Target, an NAD(P)-binding domain-containing protein: MTQLSKTFLVLGGTGGTGKHFITLALQDGQYVRALVRTPSKLPTEPSGNLEVVQGSITDDEVDTDRLVKGVDYVIAMLGDREAQETTKICTAFVKKLVPSMRKHGVKRFLYQAGALGRPYRGSLGVSLWAFRNIVARSYDGQHKDNEAVHDYLLTEANDIEWMIHRAGIGGDGPSKGRLERSKTTPNIGTFEDCAKYNYRTIMDESAVHTCDYSCYGK

Starting binder, a 68-residue minibinder: SDDDEEAEIFIEFFESFLEQAVSDDGRLDLLRATVDAMEAFARSNPDRADEVRALARDAVRRYREKHL

This is the structural model for those sequences.
């Protein structure tokens, strides 16, 4: 009530976390612009605050200037396991997006990366390392694309107020509690809990330039 | 301990990965098969082999404590 509404650019809004994020932002009186391949997958929204742009991050002709114009916050909750087997589609898109963000004075960017990418110049703890390489091998392209996004943002785009959520994404289901930012401890979050965490975190200046897990409090 | 925490993380991610498709009986069998694969993985990664073998041992024990 006492806060001016903000405009969010949402990428990946038809995914599990993305749908919850859009719903949460709209319920909180915000404006949302969503880039989606299949607009019918988004919920019907009566407020008129949802602008749908049909397209894909993989389109060579995607107009990133149009996407970011007038936007306060950018959030990406992306992934396409099959496409990422051969191509770093998320990194390629972020490299197109950042120049447009600079041009239009848009600074704040949350990228949900999953938990299984190694930290910059670091290594995973043994549990996630083993899980990645034995159980989640079919997602290796996704882990590598997410690593490349972080590497790019850190080394070439620190003028952008980026933050990376290394989410353990578990699926739909009732809330398990409140996720908090953690340098060391991952948990599996529900779509709803990850969306709530992303919504709080993108507006939290202390999270700028972090690449952390989320975990439930003890 | 750190070893206990690593096993808990592994099991949490493992169970989340498998919630989609398998019965409870199938989950234990698949965990055992995964643990068997961890020995081959350890042999292929000798610099972290002791960690992987400890994780494999601890994961089966903690899964049984949690579910059986």
């Amino acid at each position: 009530m006492t806060q001016l509404s903000k405009t969010f650019l949402v990428l990946g809004g038809t995914g599990g976390t993305g749908k919850h994020f859009i719903t949460l932002a709209l319920q909180d009186g915000q404006y949302v612009r969503a880039l989606v391949r299949t607009p019918s997958k988004l919920p019907t929204e009566p407020s008129g605050n949802l602008e749908v742009v049909q397209g894909s991050i993989t389109d060579d002709e995607v107009d990133t200037d149009r996407l970011v114009k007038g936007v306060d916050y950018v959030i990406a909750m992306l992934g396409d396991r099959e496409a990422q087997e051969t191509t770093k589609i998320c990194t390629a898109f972020v490299k197109k997006l950042v120049p447009s963000m600079r041009k239009h004075g848009v600074k704040r960017f949350l990228y949900q990366a999953g938990a299984l990418g190694r930290p910059y110049r670091g290594s995973l703890g043994v549990s996630l390392w083993a899980f990645r390489n034995i159980v989640a091998r079919s997602y290796d392209g996704q882990h590598k694309d997410n690593e490349a996004v972080h590497d790019y943002l850190l080394t070439e785009a620190n003028d952008i107020e980026w933050m990376i959520h290394r989410a353990g994404i578990g699926g739909d289901g009732p809330s398990k509690g409140r996720l908090e930012r953690s340098k060391t401890t991952p948990n599996i979050g529900t779509f709803e809990d990850c969306a709530k965490y992303n919504y709080r975190t993108i507006m939290d200046e202390s999270a700028v330039h972090t690449c952390d897990y989320s975990c439930y409090g003890k | 301990s750190d070893d206990d925490e690593e096993a808990e993380i592994f099991i949490e991610f493992f169970e989340s990965f498998l919630e989609q498709a398998v019965s409870d009986d199938g989950r234990l069998d698949l965990l055992r098969a995964t643990v068997d694969a961890m020995e081959a993985f350890a042999r292929s990664n000798p610099d972290r082999a002791d960690e992987v073998r400890a994780l494999a041992r601890d994961a089966v024990r903690r899964y049984r404590e949690k579910h059986l």

The site combines a helical stretch of the target, including Ser127, Leu128, Phe131 and Val135, with a loop carrying Pro186, Asn187 and Ile188. The binder's first helix lies across both, while its second and third helices contact the target between Val126 and Ile134. All structures and binding effects described here are computed, not measured in a laboratory.

Each variant is compared with the parent sequence, meaning the best design up to that point.

## Variant 1: Phe14 to Val

Binder Phe14, in the first helix, only grazes target Phe131 and Val135. Replacing it with Val gives a poorer predicted binder, so the parent sequence stays. Val14 does rest against Phe131, and the contacts offer no clear explanation. Its branching close to the backbone may suit the helix poorly.

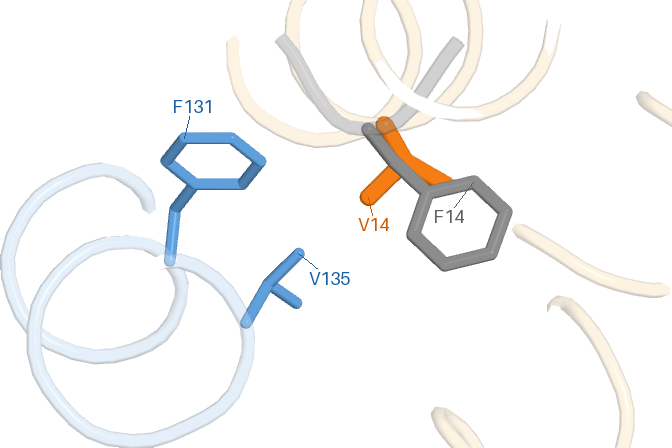
Phe14 to Val beside target Phe131 and Val135, with the old side chain gray, the new one orange and target residues blue. Here and below, any dashes link polar atoms that lie close in one sampled model; a bond that most other predictions lack is treated as absent in the text.

## Variant 2: Glu5 to Arg, Phe17 to Leu, Arg48 to Leu

In the first helix, Glu5 has no lasting target contact and Phe17 lies against target Phe131 and Val135. Loop residue Arg48 contacts target Trp129 and hydrogen-bonds to the Leu124 backbone.

The combination is a large predicted loss and is dropped. Arg5 gains a hydrogen bond to the target's Thr184 backbone, but Leu17 only brushes the old partners and Leu48 loses hold. Both Leu replacements could contribute.

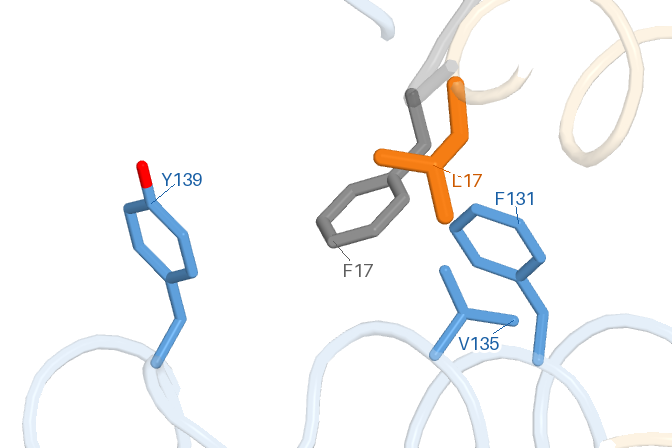
Phe17 to Leu, with target Phe131, Val135 and Tyr139.

## Variant 3: Phe17 to Tyr

Here the ring contacting target Phe131 and Val135 acquires a hydroxyl. The replacement is predicted to strengthen binding and enters the parent sequence. Tyr17 keeps both contacts and adds a hydrogen bond to the Val135 backbone. The benefit probably comes from adding a polar interaction while preserving the aromatic fit.

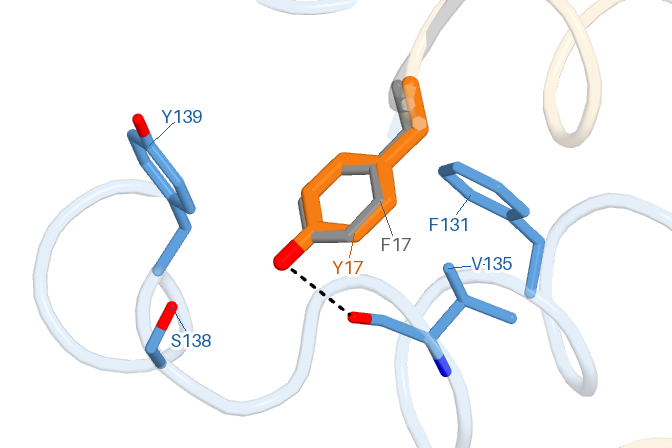
Phe17 to Tyr, with target Phe131, Val135, Ser138 and Tyr139.

## Variant 4: Ala37 to Gly

Ala37, in the binder's second helix, lightly touches target Ile134. With Gly here, predicted binding is reduced, and Ala stays. Gly37 skims Ile134 and Arg137. The first helix gains contacts, but binder Arg48, Glu51 and Val52 lose theirs with target Leu124, Val126 and Trp129. Flexible Gly may loosen the helix and disturb how the bundle sits.

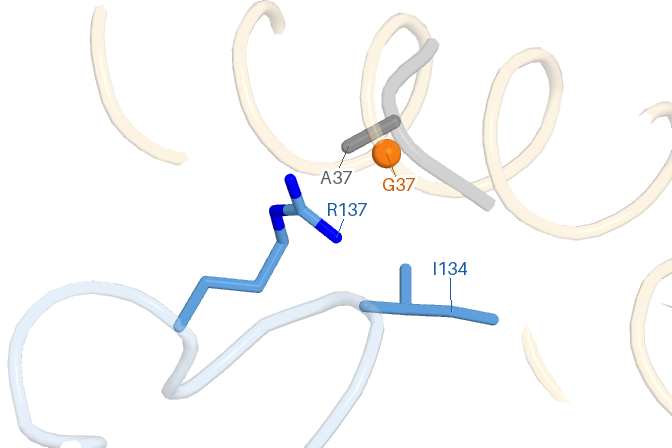
Ala37 to Gly near target Ile134 and Arg137, with the old binder overlaid on the new pose.

## Variant 5: Phe10 to Met

Phe10, in the first helix, sits against target Ser127, Ala130 and Phe131. Met is a predicted gain and is carried forward.

Met10 retains Ser127 and Phe131, and the binder shifts. Its Glu6 and Ile9 give up some contacts around target Val126 and Ser127, while Phe14 settles against Phe131, Tyr17 reaches Tyr139 and Gln20 reaches Ile169. A slimmer, flexible side chain plausibly lets the helix seat better along its length.

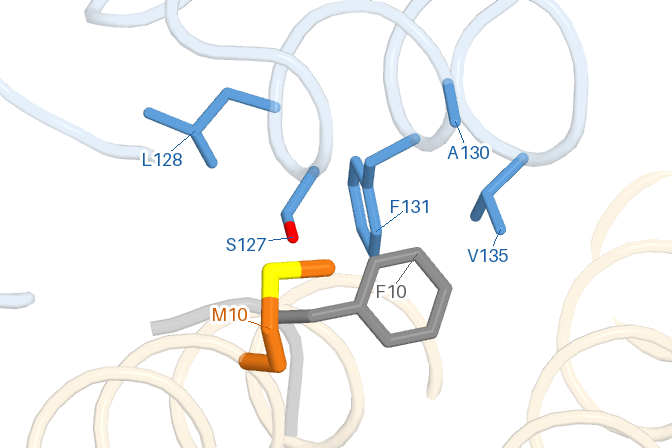
Phe10 to Met, with target Ser127, Leu128, Ala130, Phe131 and Val135.

## Variant 6: Glu12 to Arg, Tyr17 to Ser, Leu30 to Phe

Glu12, in the first helix, hydrogen-bonds to target Asn187 and the Ile188 backbone. Tyr17 now nestles among target Phe131, Val135, Ala136, Tyr139 and Ile169. Leu30, in the second helix, contacts Tyr139.

Together the replacements are predicted to weaken binding sharply, and none is kept. Phe30 adds contact with Val135, but Arg12 loses the hydrogen bonds and Ser17 leaves the pocket largely empty. Losing the ring is a likely cause, though it is not isolated here.

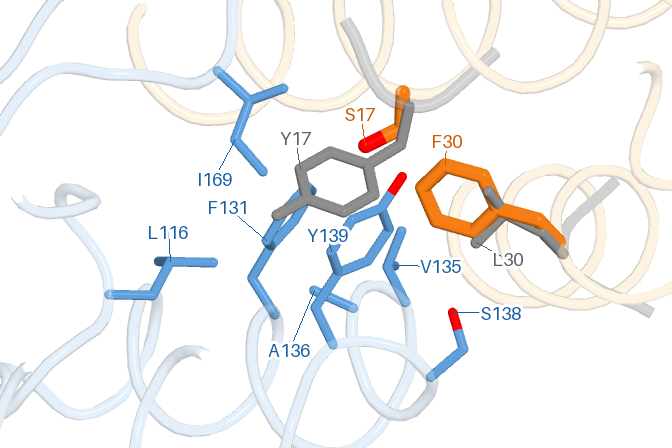
Tyr17 to Ser and Leu30 to Phe, with target Leu116, Phe131, Val135, Ala136, Ser138, Tyr139 and Ile169.

## Variant 7: Tyr17 to Pro

Tyr17 alone is replaced, in its pocket between target Phe131 and Tyr139. The variant is a far poorer predicted binder and is set aside. It cannot be placed reliably on the target. Pro lacks both the reach of Tyr and the backbone NH needed within a helix, so packing and fold may both suffer.

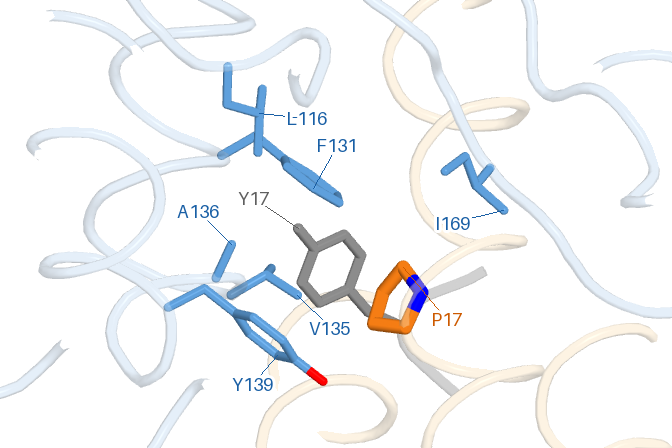
Tyr17 to Pro, with target Leu116, Phe131, Val135, Ala136, Tyr139 and Ile169.

## Variant 8: Met10 to Tyr, Arg27 to Asp, Ala37 to Tyr

Met10 contacts target Ser127 and Phe131, and Ala37 grazes Ile134 and Val135. Arg27, in the loop after the first helix, hydrogen-bonds to target Ser138 and Tyr139 and lies against Arg81 despite their like charges.

Predicted binding is greatly reduced, leaving the parent sequence in place. No dependable binding arrangement emerges. The added rings may crowd the interface and Asp may be too short to substitute for Arg, but these effects cannot be separated.

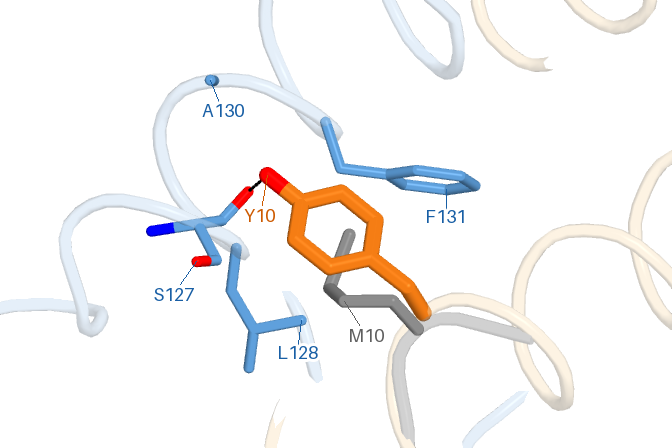
Met10 to Tyr, with target Ser127, Leu128, Ala130 and Phe131.

## Variant 9: Met10 to Leu

Leu takes the place of Met against target Ser127 and Phe131. Predicted binding is essentially unchanged, and Met is retained. Leu10 touches the same residues, suggesting that a medium-sized, nonaromatic hydrophobic side chain is sufficient.

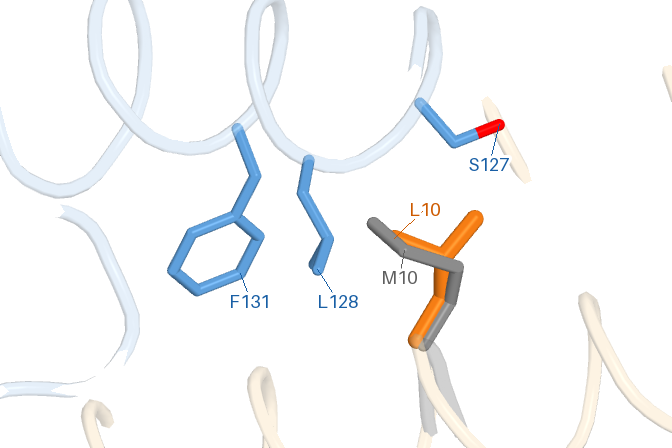
Met10 to Leu, with target Ser127, Leu128 and Phe131.

## Variant 10: Glu6 to Arg

Glu6, early in the first helix, touches and hydrogen-bonds to target Ser127. Reversing its charge leaves predicted binding about level, so the parent sequence stands. Arg6 makes no persistent target contact. The original bond probably contributes little, as is common where water competes at an interface edge.

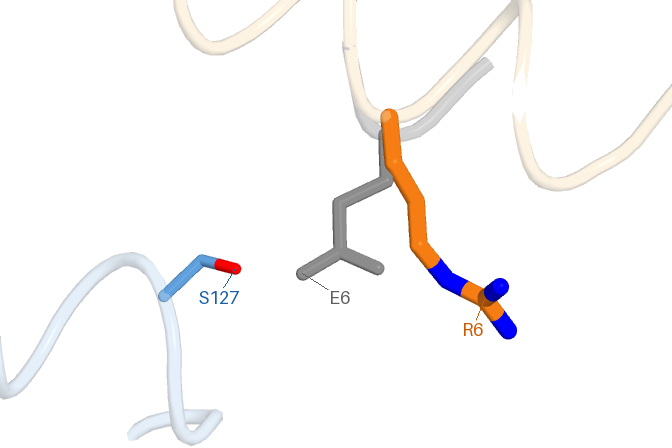
Glu6 to Arg, with target Ser127.

## Variant 11: Glu12 to Ile, Phe14 to Ile, Ser16 to Ala

Glu12 bonds to target Asn187 and the Ile188 backbone, and Phe14 contacts Phe131. Ser16, also in the first helix, touches Ile188 and hydrogen-bonds to the Ile169 backbone.

This set is predicted to diminish binding and is not adopted. Ile12 and Ala16 contact Ile188 without the hydrogen bonds, and Ile14 scarcely reaches Phe131. Lost polar interactions, thinner packing or branched side chains in the helix could each play a part.

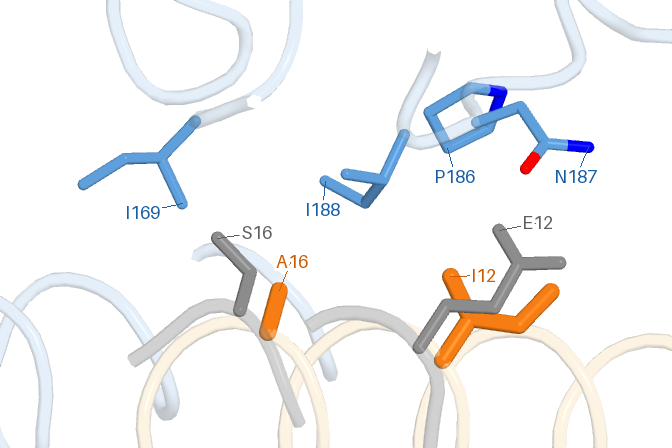
Glu12 to Ile and Ser16 to Ala, with target Ile169, Pro186, Asn187 and Ile188.

## Variant 12: Glu12 to Gln, Phe14 to His, Val22 to Ile

The parent sequence has Glu12 bonded to target Asn187 and Ile188, and Phe14 against Phe131. Val22, late in the first helix, has no regular target partner.

The result is a better predicted binder, and all three replacements carry forward. Gln12 preserves the hydrogen bonds without a charge, His14 keeps a ring against Phe131, and Ile22 stays off the target. Binder Met10 also gains contact with target Leu128. A subtle change in fit may explain the gain, but no single replacement can be credited.

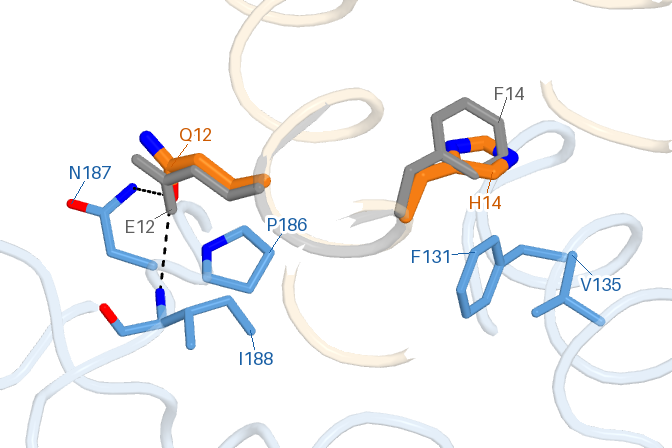
Glu12 to Gln and Phe14 to His, with target Phe131, Val135, Pro186, Asn187 and Ile188.

## Variant 13: Met10 to Leu, Tyr17 to Ile, Arg27 to Tyr

Met10 contacts target Ser127, Leu128 and Phe131, Tyr17 occupies its pocket, and Arg27 lies beside Arg81 while bonding to Ser138. A large predicted loss follows, and the variant is discarded. Its placement on the target is uncertain. Since Leu10 is tolerated in variant 9, suspicion falls mainly on positions 17 and 27.

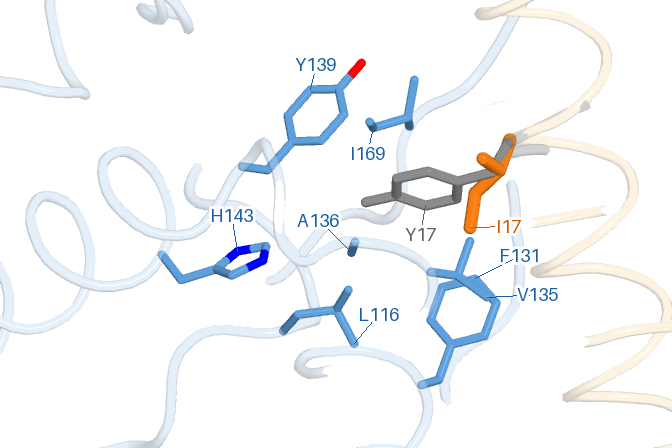
Tyr17 to Ile, with the variant overlaid on the earlier design's pose and target Leu116, Phe131, Val135, Ala136, Tyr139, His143 and Ile169 drawn.

## Variant 14: Met10 to Tyr

Tyr alone replaces the Met that touches target Ser127, Leu128 and Phe131. This is predicted to weaken binding greatly, so Met remains. Tyr10 keeps Ser127 and Phe131 but loses Leu128. Taken with the Phe, Met and Leu results, this suggests that a rigid ring fits poorly here.

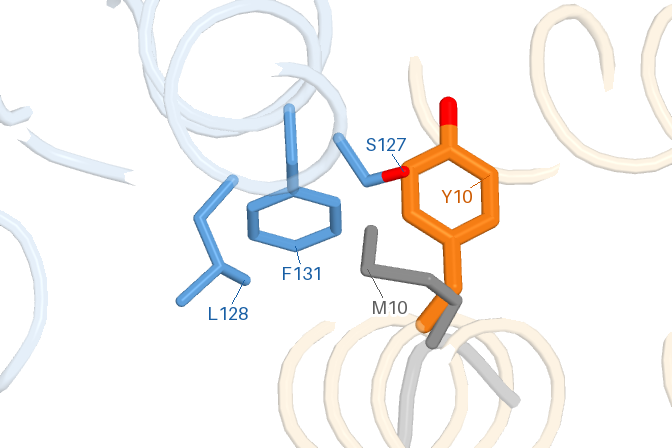
Met10 to Tyr, with target Ser127, Leu128 and Phe131.

## Variant 15: Gln12 to Tyr

Gln12 hydrogen-bonds to target Asn187 and the Ile188 backbone. With Tyr, predicted binding is reduced, and Gln is kept. The ring leans on both residues without making those bonds. A bulky side chain may sit awkwardly against this loop's polar groups.

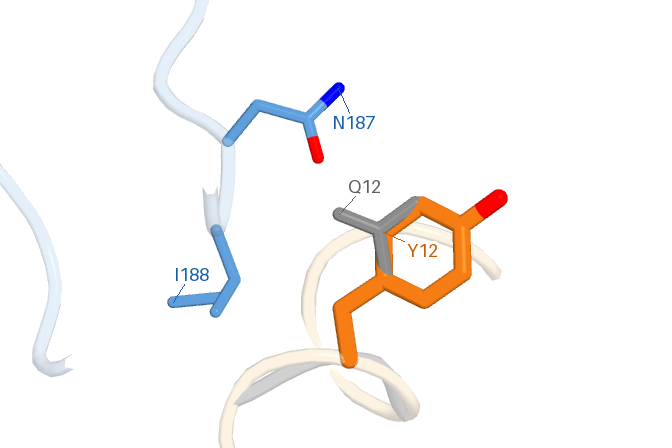
Gln12 to Tyr, with target Asn187 and Ile188.

## Variant 16: Arg27 to Leu

Arg27 rests against the like-charged target Arg81 and hydrogen-bonds to Ser138. Leu makes a much poorer predicted binder and is rejected. It has no stable target contact. The reach and hydrogen bonding of Arg apparently outweigh any repulsion from Arg81.

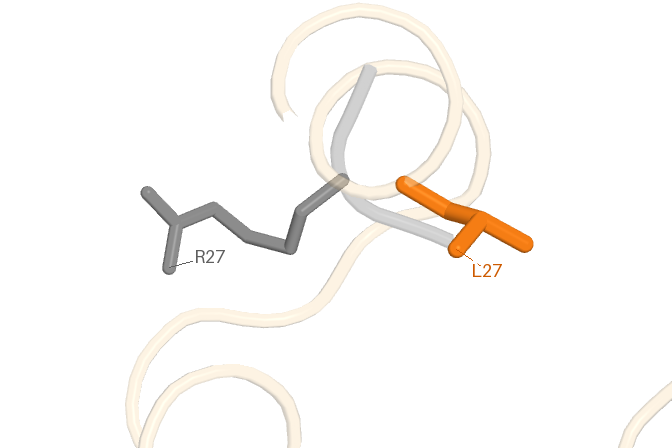
Arg27 to Leu, with the old binder overlaid on the new pose and no target residue close enough to draw.

## Variant 17: Gln12 to Thr

Thr replaces the Gln bonded to target Asn187 and Ile188. There is no appreciable change in predicted binding, and the parent sequence holds. Thr12 merely brushes Ile188. The hydrogen bonds therefore seem dispensable, and the loss with Tyr more likely reflects its bulk.

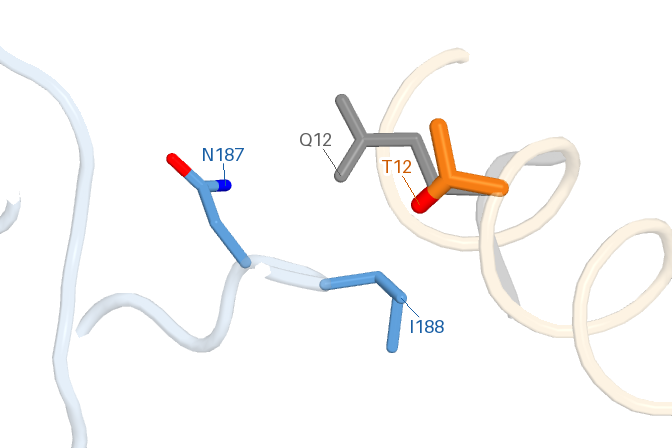
Gln12 to Thr, with target Asn187 and Ile188.

## Variant 18: His14 to Ile, Tyr17 to Leu, Ala33 to Leu

His14 contacts target Phe131, and Tyr17 fills the adjoining pocket. Ala33, in the second helix, lightly touches target Ile134 and Val135.

These replacements are predicted to diminish binding severely and are not kept. The complex has no trustworthy modelled arrangement. Removing both rings may strip the packing around Phe131, and Leu33 may add crowding, but their shares are unknown.

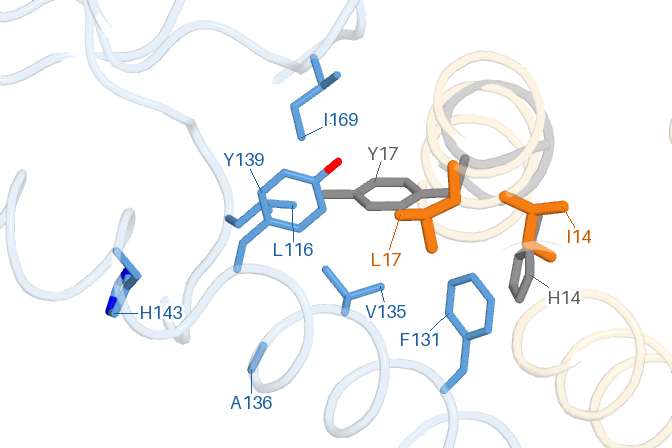
Tyr17 to Leu and His14 to Ile, with target Leu116, Phe131, Val135, Ala136, Tyr139, His143 and Ile169.

## The resulting design

The best design is variant 12: SDDDEEAEIMIQFHESYLEQAISDDGRLDLLRATVDAMEAFARSNPDRADEVRALARDAVRRYREKHL

It differs from the start by Met10, Gln12, His14, Tyr17 and Ile22. It is a far better predicted binder, with a confidently modelled interface.

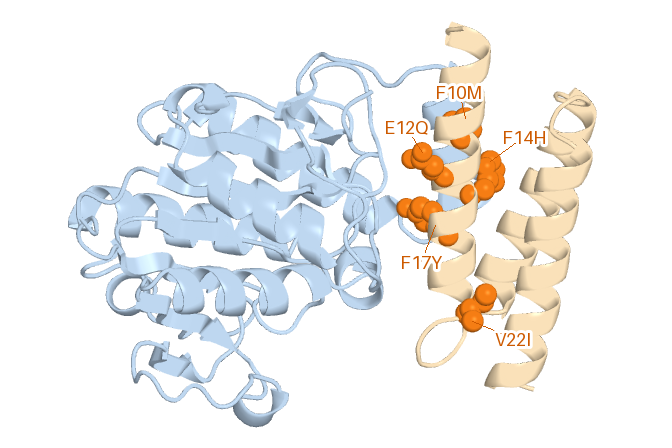
The whole final complex, with the target pale blue, the binder pale orange and side chains that differ from the start as orange spheres.

## What the predictions favor

The predictions favor a helix that covers target Phe131 and reaches the loop around Ile188. Binder position 17 suits Tyr, whose ring fits among Phe131, Val135, Ala136, Tyr139 and Ile169. Every variant without a ring there is a large predicted loss, although only Pro is tried alone. Position 10 suits Met or Leu beside Ser127 and Phe131, and loop position 27 suits Arg, reaching Ser138 despite nearby Arg81.

Binder Phe13 lies centrally against target Ala115, Leu116, Leu128, Phe131, Pro186 and Ile188, but is never varied. Position 14 appears to prefer a ring, and position 12 accepts Gln or Thr. Ser16 supplies a hydrogen bond to the target's Ile169 backbone whose separate value is untested, while Glu6 appears replaceable.

The predictions argue against aromatic rings at position 10, Tyr at 12, Val at 14, Leu at 27, and the helix-disrupting Pro at 17 and Gly at 37.